Mutating a minibinder against ribosomal RNA large subunit methyltransferase E

Target, the methyltransferase from Candidatus Kentron sp. TC: MRASNSNPYRTTSRRNDPFVKKAKEAGYRSRAAYKLLEIDQRDHLFRLGDTVVDLGAAPGGWSQVAKEKIGKKGLVIAIDMLPIKPIHGVVSLKGDMRDRRMQNQILELLAGDAARVVISDMAPNISGSSVLDQPKILHVAESAFEAGIRFLAPGGDFLVKVFQGEGFDAFVSTVRCSFTKTHIRKPKASRPSSREVYILGLGLSSNA

Starting minibinder, 78 residues: VREREIEFDIGNKRYVLTIDDDDDKKTVTLRIEEKDDDDGSRTTIAVAVFDNDDDDDDDAELRRRLVIVLLRFLRSLA

In silico complex, binder last:
């Protein structure tokens, strides 16, 4: 989604969203940037010089935040099936992060510089039916976790969007088995009525 | 602003590497596109943008890292 032009899917209420306006004024491509900024402020996710992989990165708001926080010497690799308008200091790849060949290409590209942080703000298109939507949402989060484990260095950190509901507790348990610490975060930029939360896995275990 | 294009084949697929050197912004954009032989359309599969300011050592280091990453990506297409 482009940050500057009208979107035929937008409603009047979305145009008045204070985080959308804030994102435009700050040059972020998406209000989602403020969710990541809040999590980083609390949990100190990004460090100078980090290598970060952003799964499902389009339009690029999270990659913008990551690049700002890791500094000039840090590296962000952004991947999405959708095109990503180029971001200064970011390598953008077009592809399906679930594809094993694409994952192998990313591993080669990382060679010796395994990611310290993997982030994912992916969600499927929702139908409005919880019966149809929840399995898709969970599947996307599970796919991001499986790919992320392959890219992360030992001791690395993982952040993924997920929705509370059926299968959520089992997914959290899976993340807890792989990381030293696990937190569930609800950013203020997320609507209180939304089931959206973020699972933060800190310190990928060597035995994962 | 200067743009150079290099076409090349890896296996049965054709690619275009574009190097877009913008002297006014002091940036370089490296873009790799897959080219459809039938209609000539191009799909961007990788892109990196970096500063090309020879007076800044940190910009030179980032440039080197981003170029190395894209070269690794090119090798992975084989």
């Amino acid at each position: 989604m482009r940050a500057s032009n009208s979107n035929p899917y937008r409603t009047t209420s979305r145009r008045n969203d204070p985080f959308v306006k804030k994102a435009k004024e700050a040059g972020y491509r998406s209000r989602a940037a403020y969710k990541l900024l809040e999590i980083d402020q609390r949990d100190h996710l990004f460090r100078l010089g980090d290598t970060v992989v952003d799964l499902g990165a389009a339009p690029g708001g999270w990659s913008q935040v990551a690049k700002e926080k890791i500094g000039k010497k840090g590296l962000v690799i952004a991947i999405d099936m959708l095109p990503i308008k180029p971001i200064h200091g970011v390598v953008s790849l077009k592809g399906d992060m679930r594809d094993r060949r694409m994952q192998n290409q990313i591993l080669e590209l990382l060679a010796g510089d395994a990611a310290r942080v993997v982030i994912s703000d992916m969600a499927p298109n929702i139908s409005g039916s919880s019966v149809l939507d929840q399995p898709k949402i969970l599947h996307v989060a599970e796919s991001a976790f499986e790919a992320g484990i392959r890219f992360l260095a030992p001791g690395g950190d993982f952040l993924v969007k997920v929705f509370q509901g059926e299968g959520f507790d089992a997914f959290v348990s899976t993340v807890r088995c792989s990381f030293t610490k696990t937190h569930i975060r609800k950013p203020k930029a997320s609507r209180p009525s939304s089931r959206e939360v973020y699972i933060l896995g800190l310190g990928l275990s060597s035995n994962a | 602003v200067r743009e150079r294009e290099i076409e090349f084949d890896i296996g049965n697929k054709r690619y275009v590497l574009t190097i877009d050197d913008d002297d006014d912004k002091k940036t370089v954009t490296l873009r790799i596109e897959e080219k459809d032989d039938d209609d000539g359309s191009r799909t961007t599969i990788a892109v990196a943008v970096f500063d090309n300011d020879d007076d800044d050592d940190d910009d030179a280091e980032l440039r080197r890292r981003l170029v190395i990453v894209l070269l690794r990506f090119l090798r992975s297409l084989a």

The structures are computed rather than measured, as is every verdict on whether a mutation raises, lowers or preserves binding.

The site is an exposed strand edge on the target and the nonpolar patch beside it. The binder's fourth strand pairs with that edge, its I45, V47 and V49 making backbone hydrogen bonds to target K94, S92 and G89. The binder's helix covers target L75, V91, L93 and L109, and aspartates near its start form salt bridges with target K72. Each round mutates the reference, the best design so far, which at first is the starting sequence.

Round 1 changes I to F at position 45, in the pairing strand, where isoleucine shares a backbone hydrogen bond with target K94. The mutation is predicted to weaken binding greatly and is dropped. F45 keeps that bond, and binder F73 gains contact with target Q105, but binder T43 loses target K94 and binder R72 loses target L109. The ring gains no partner of its own and may shift how the binder sits.

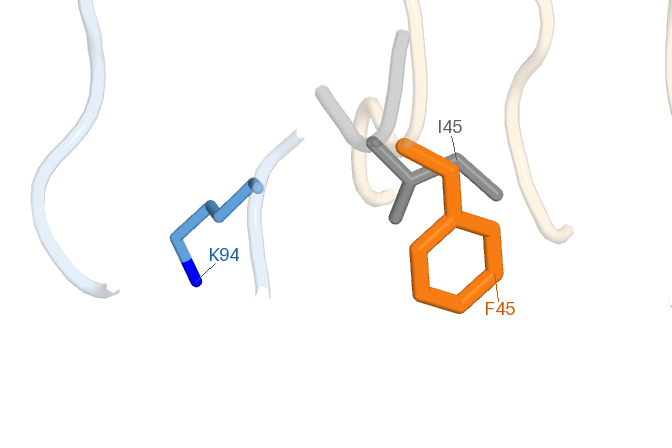
I to F at position 45, with the old side chain in gray, the new one in orange and target K94 in blue. Throughout, dashed lines are the polar contacts of just the one model drawn; only those that persist from model to model count as bonds in the text.

Round 2 makes two helix mutations, L to Q at position 62 and F to V at position 73. L62 only grazes target K67, K72, G74 and G89, while F73 rests against target L93 and L109. The calculation disfavors the pair, and the reference stands. Q62 hydrogen bonds to the backbone of target K72, but V73 reaches only L109, and binder V47 loses its packing against target S92. Poorer coverage of the nonpolar patch is a plausible cause, though this round cannot separate the two mutations.

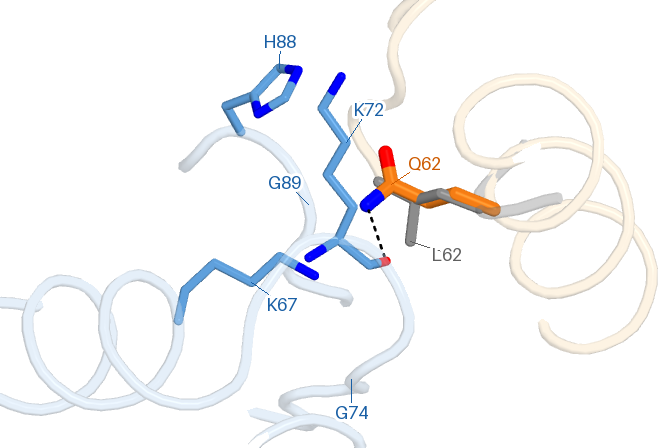
L to Q at position 62, near target K67, K72, G74, H88 and G89.

Round 3 tries F to S at position 50, a strand residue that just brushes target H88. By the model, the variant is far less likely to bind, and it is discarded. No reliable placement on the target emerges. Since F50 has so little direct contact, its ring probably supports the binder's own fold, which a small polar side chain would do poorly.

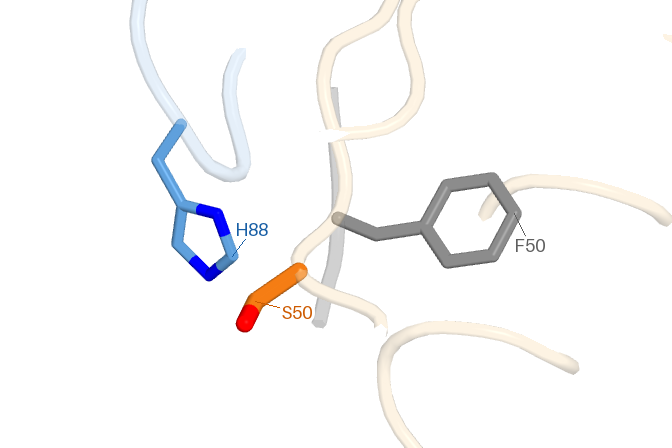
F to S at position 50, beside target H88.

Round 4 changes T to V at position 44, where threonine makes only glancing contact with target K94. The mutation is predicted to be harmless but brings no clear gain, so T44 stays. Valine is just as marginal to K94. The two side chains have similar branched shapes, which suggests that the hydroxyl matters little here.

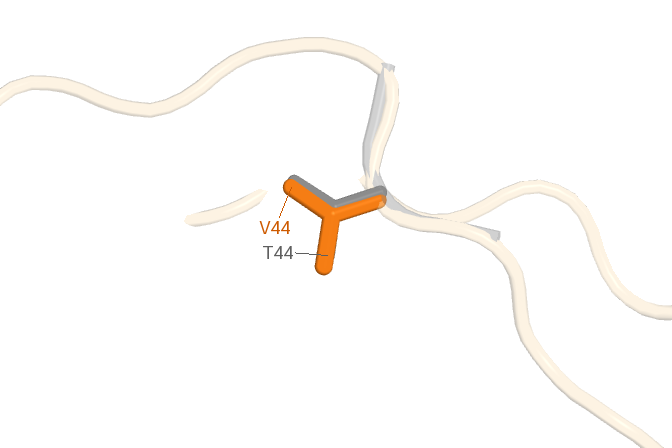
T to V at position 44, with no target residue near enough to be drawn.

Round 5 takes L to A at position 70, a helix residue at the fringe of target V91. This is predicted to diminish binding, and leucine is retained. A70 has no persistent target contact, and binder R72 loses its hydrogen bond to the backbone of target L109. Leucine may fill space that holds the helix in position.

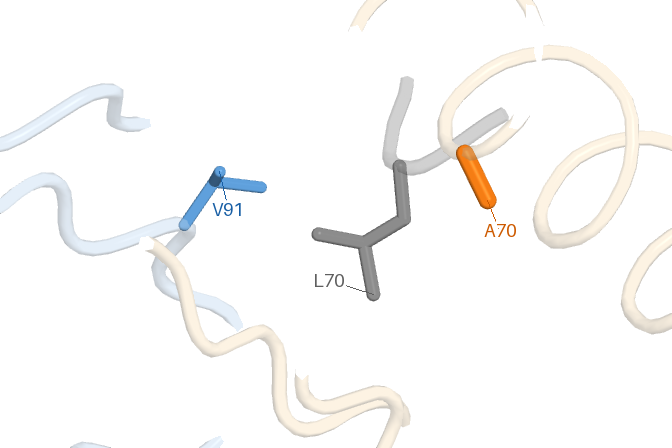
L to A at position 70, near target V91.

Round 6 changes R to W at position 72. The arginine lies against target L109 and A111 and hydrogen bonds to the L109 backbone. The model rates the variant less likely to bind, so it is set aside. W72 contacts target L93, Q105 and L109 and bonds to the Q105 backbone, while binder T27 and V49 gain target H88 and I87. However, binder V69 loses target L109, and target K72 trades its salt bridges with binder D56 and D59 for one with D53. The indole seems to rearrange the interface at a cost that its new contacts do not repay.

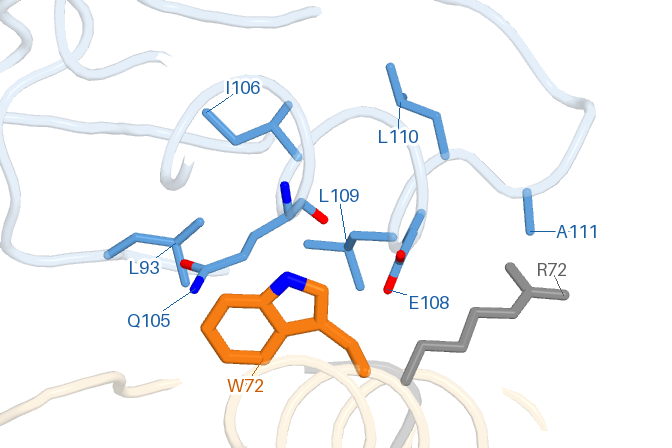
R to W at position 72, among target residues including L93, Q105, L109 and A111.

Round 7 tests L to Q at position 62 alone, replacing the leucine that skirts target K67, K72, G74 and G89. The mutation is predicted to strengthen binding, and the variant becomes the reference. Q62 touches target K67, K72 and G89 only lightly, so the contacts do not explain the gain. A polar amide may suit this lysine-rich rim better than leucine does. The comparison also points to valine at position 73 as the liability in round 2.

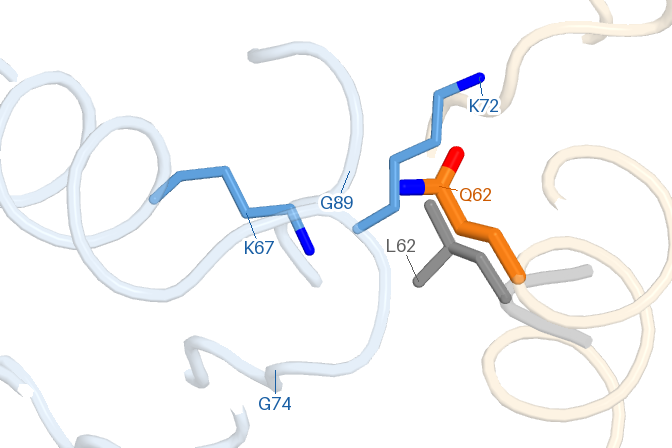
L to Q at position 62, with target K67, K72, G74 and G89.

Round 8 changes F to G at position 50, which has no lasting target contact in the current reference. The calculation strongly disfavors it, and F50 stays. As with serine, the model cannot settle on a bound arrangement. Both results fit a structural role for the ring, and glycine may also loosen the strand.

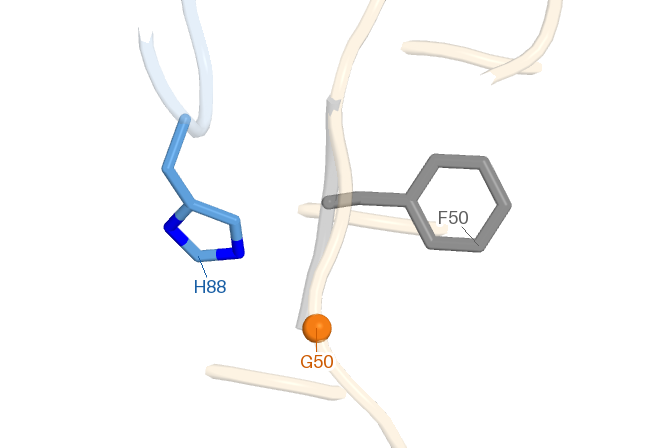
F to G at position 50, beside target H88.

Round 9 combines I to V at position 45 with A to L at position 48. I45 pairs through its backbone with target K94, and A48 sits against target V91. Together they are predicted to be very harmful, and neither is kept. Both positions retain those contacts, but packing is lost between binder T43 and target K94 and between binder V47 and target S92. Binder S76 gains target E108 while losing its hydrogen bond to target Q105. Leucine may crowd the interface, or valine may underfill the space isoleucine occupied.

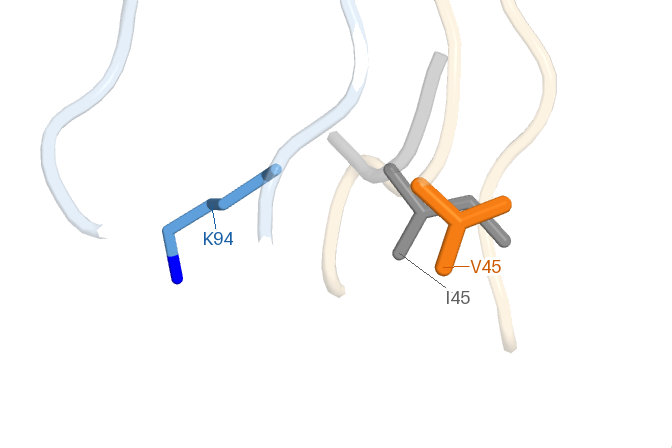
I to V at position 45, next to target K94.

Round 10 changes D to E at position 58 and R to L at position 65. D58 scarcely reaches target K72 and K73. R65 lies on target L75 and hydrogen bonds to target T51 and the backbone of target K73. The pair is predicted to boost binding, and both mutations join Q62 in the reference. E58 now rests against target K72, while L65 keeps the L75 contact without the hydrogen bonds. Glutamate's longer reach may help, as may a nonpolar partner for L75, but neither is tested alone.

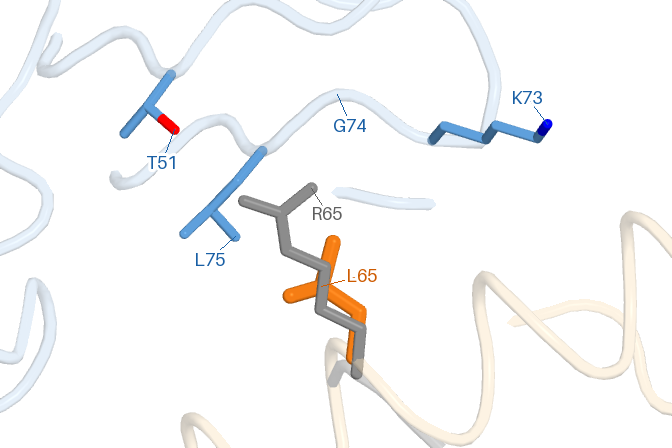
R to L at position 65, near target T51, K73, G74 and L75.

Round 11 tries V to Y at position 69, where valine nestles among target L75, V91 and L109. Predicted binding weakens sharply, so the reference is unchanged. Y69 keeps L75 and L109 but loses V91, and binder S76 loses its hydrogen bond to target Q105. New contacts appear, with binder L65 against target K73 and a salt bridge from binder R72 to target D113, but do not compensate. Tyrosine is probably too large for this nonpolar hollow.

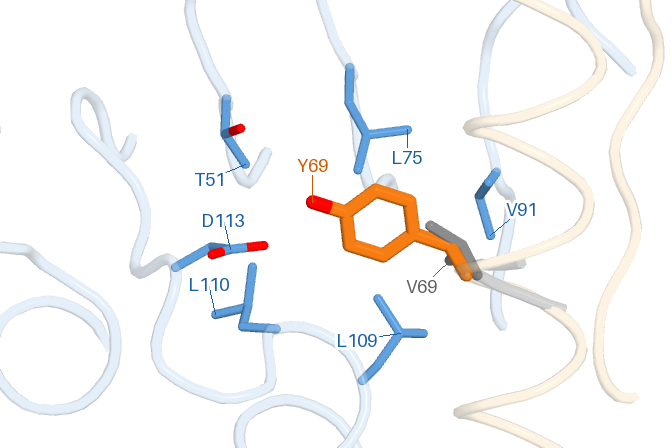
V to Y at position 69, among target residues including L75, V91, L109 and D113.

Round 12 pairs D to P at position 59 with F to Q at position 73. D59 forms a salt bridge with target K72, and F73 covers target L93 and L109. The variant is much less likely to bind, by the model, and is dropped. It yields no dependable complex to inspect. Proline removes a charge and may distort the helix, while glutamine offers a polar group to two leucines. Either could be responsible.

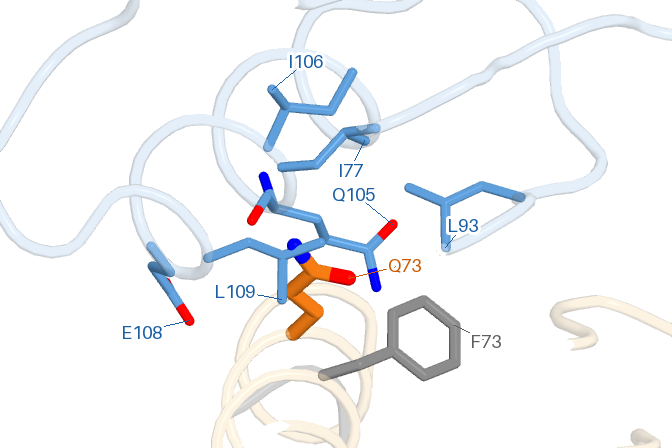
F to Q at position 73, laid onto the earlier design's pose, near target residues including L93, Q105 and L109.

Round 13 changes T to W at position 44, replacing the threonine at the edge of target K94. The mutation is heavily disfavored by the calculation and is not carried forward. W44 presses against target P83 and K94, and binder E61 and Q62 gain contacts with target K73 and K72. Meanwhile binder T43, V47 and L66 lose their packing against target K94, S92 and G89. As valine is tolerated here, the likely problem is bulk that unseats the strand.

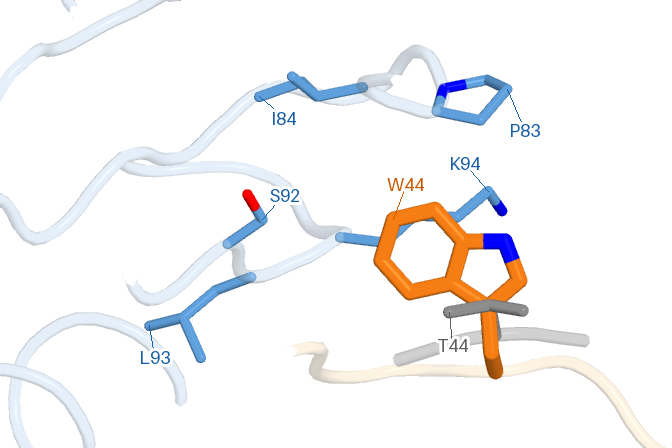
T to W at position 44, with target P83, I84, S92, L93 and K94.

Round 14 combines D to P at position 59 with L to Y at position 65. In the reference, D59 pairs with the charge of target K72, and L65 meets target L75. The combination is predicted to diminish binding severely, and both mutations are discarded. P59 has no stable target contact, while Y65 still meets L75. Binder V49 gains target I87, but binder L66 and V69 lose target G89 and L75. Proline is common to this round and round 12, yet tyrosine could equally be displacing the helix.

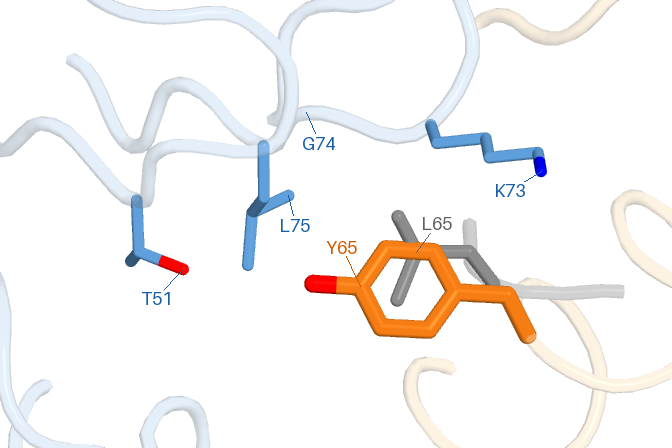
L to Y at position 65, near target T51, K73, G74 and L75.

Round 15 changes V to L at position 49. Valine contacts target P86 and H88 and shares a backbone hydrogen bond with target G89. The mutation is predicted to be helpful and enters the reference. L49 keeps all of these and adds target I87, although binder A48 loses target V91. The longer side chain seems to fit this target loop more fully while preserving the strand pairing.

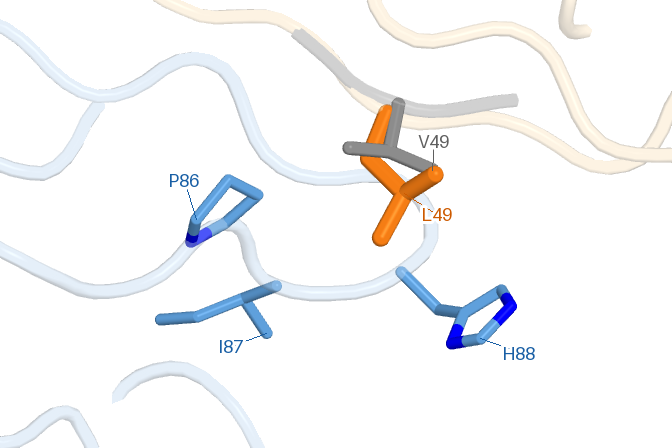
V to L at position 49, against target P86, I87 and H88.

The best design overall carries V to L at position 49, D to E at position 58, L to Q at position 62 and R to L at position 65. By the model it is far more likely to bind than the starting design, and its interface is predicted with confidence.

Final sequence: VREREIEFDIGNKRYVLTIDDDDDKKTVTLRIEEKDDDDGSRTTIAVALFDNDDDDDEDAEQRRLLVIVLLRFLRSLA

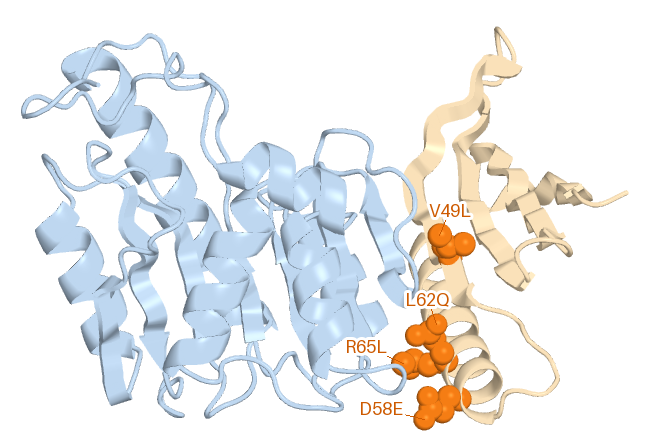
The whole final complex, with the target in pale blue, the binder in pale orange and the side chains that differ from the start as orange spheres.

Against this target, the predictions favor a paired strand with a closely fitted helix beside it. Binder positions 45, 47 and 49 supply backbone hydrogen bonds to target K94, S92 and G89, with isoleucine preferred at 45 and leucine at 49, where it reaches target P86, I87 and H88. On the helix, the favored set is leucine at 65, compact valine at 69 and phenylalanine at 73, covering target L75, V91, L93 and L109. Polar side chains suit the rim: binder D59 and E61 pair with target K72 and K73, Q62 lies against target K72, and D51, R72 and S76 hydrogen bond to target H88, the L109 backbone and Q105.

The predictions argue against shrinking binder F50 or L70, even though they hardly meet the target, and against shrinking F73. They also disfavor large aromatics at binder positions 44, 45, 69 and 72, even where these add contacts. Valine at 45, leucine at 48, proline at 59, tyrosine at 65 and glutamine at 73 are suspect too, though each is seen only alongside another mutation.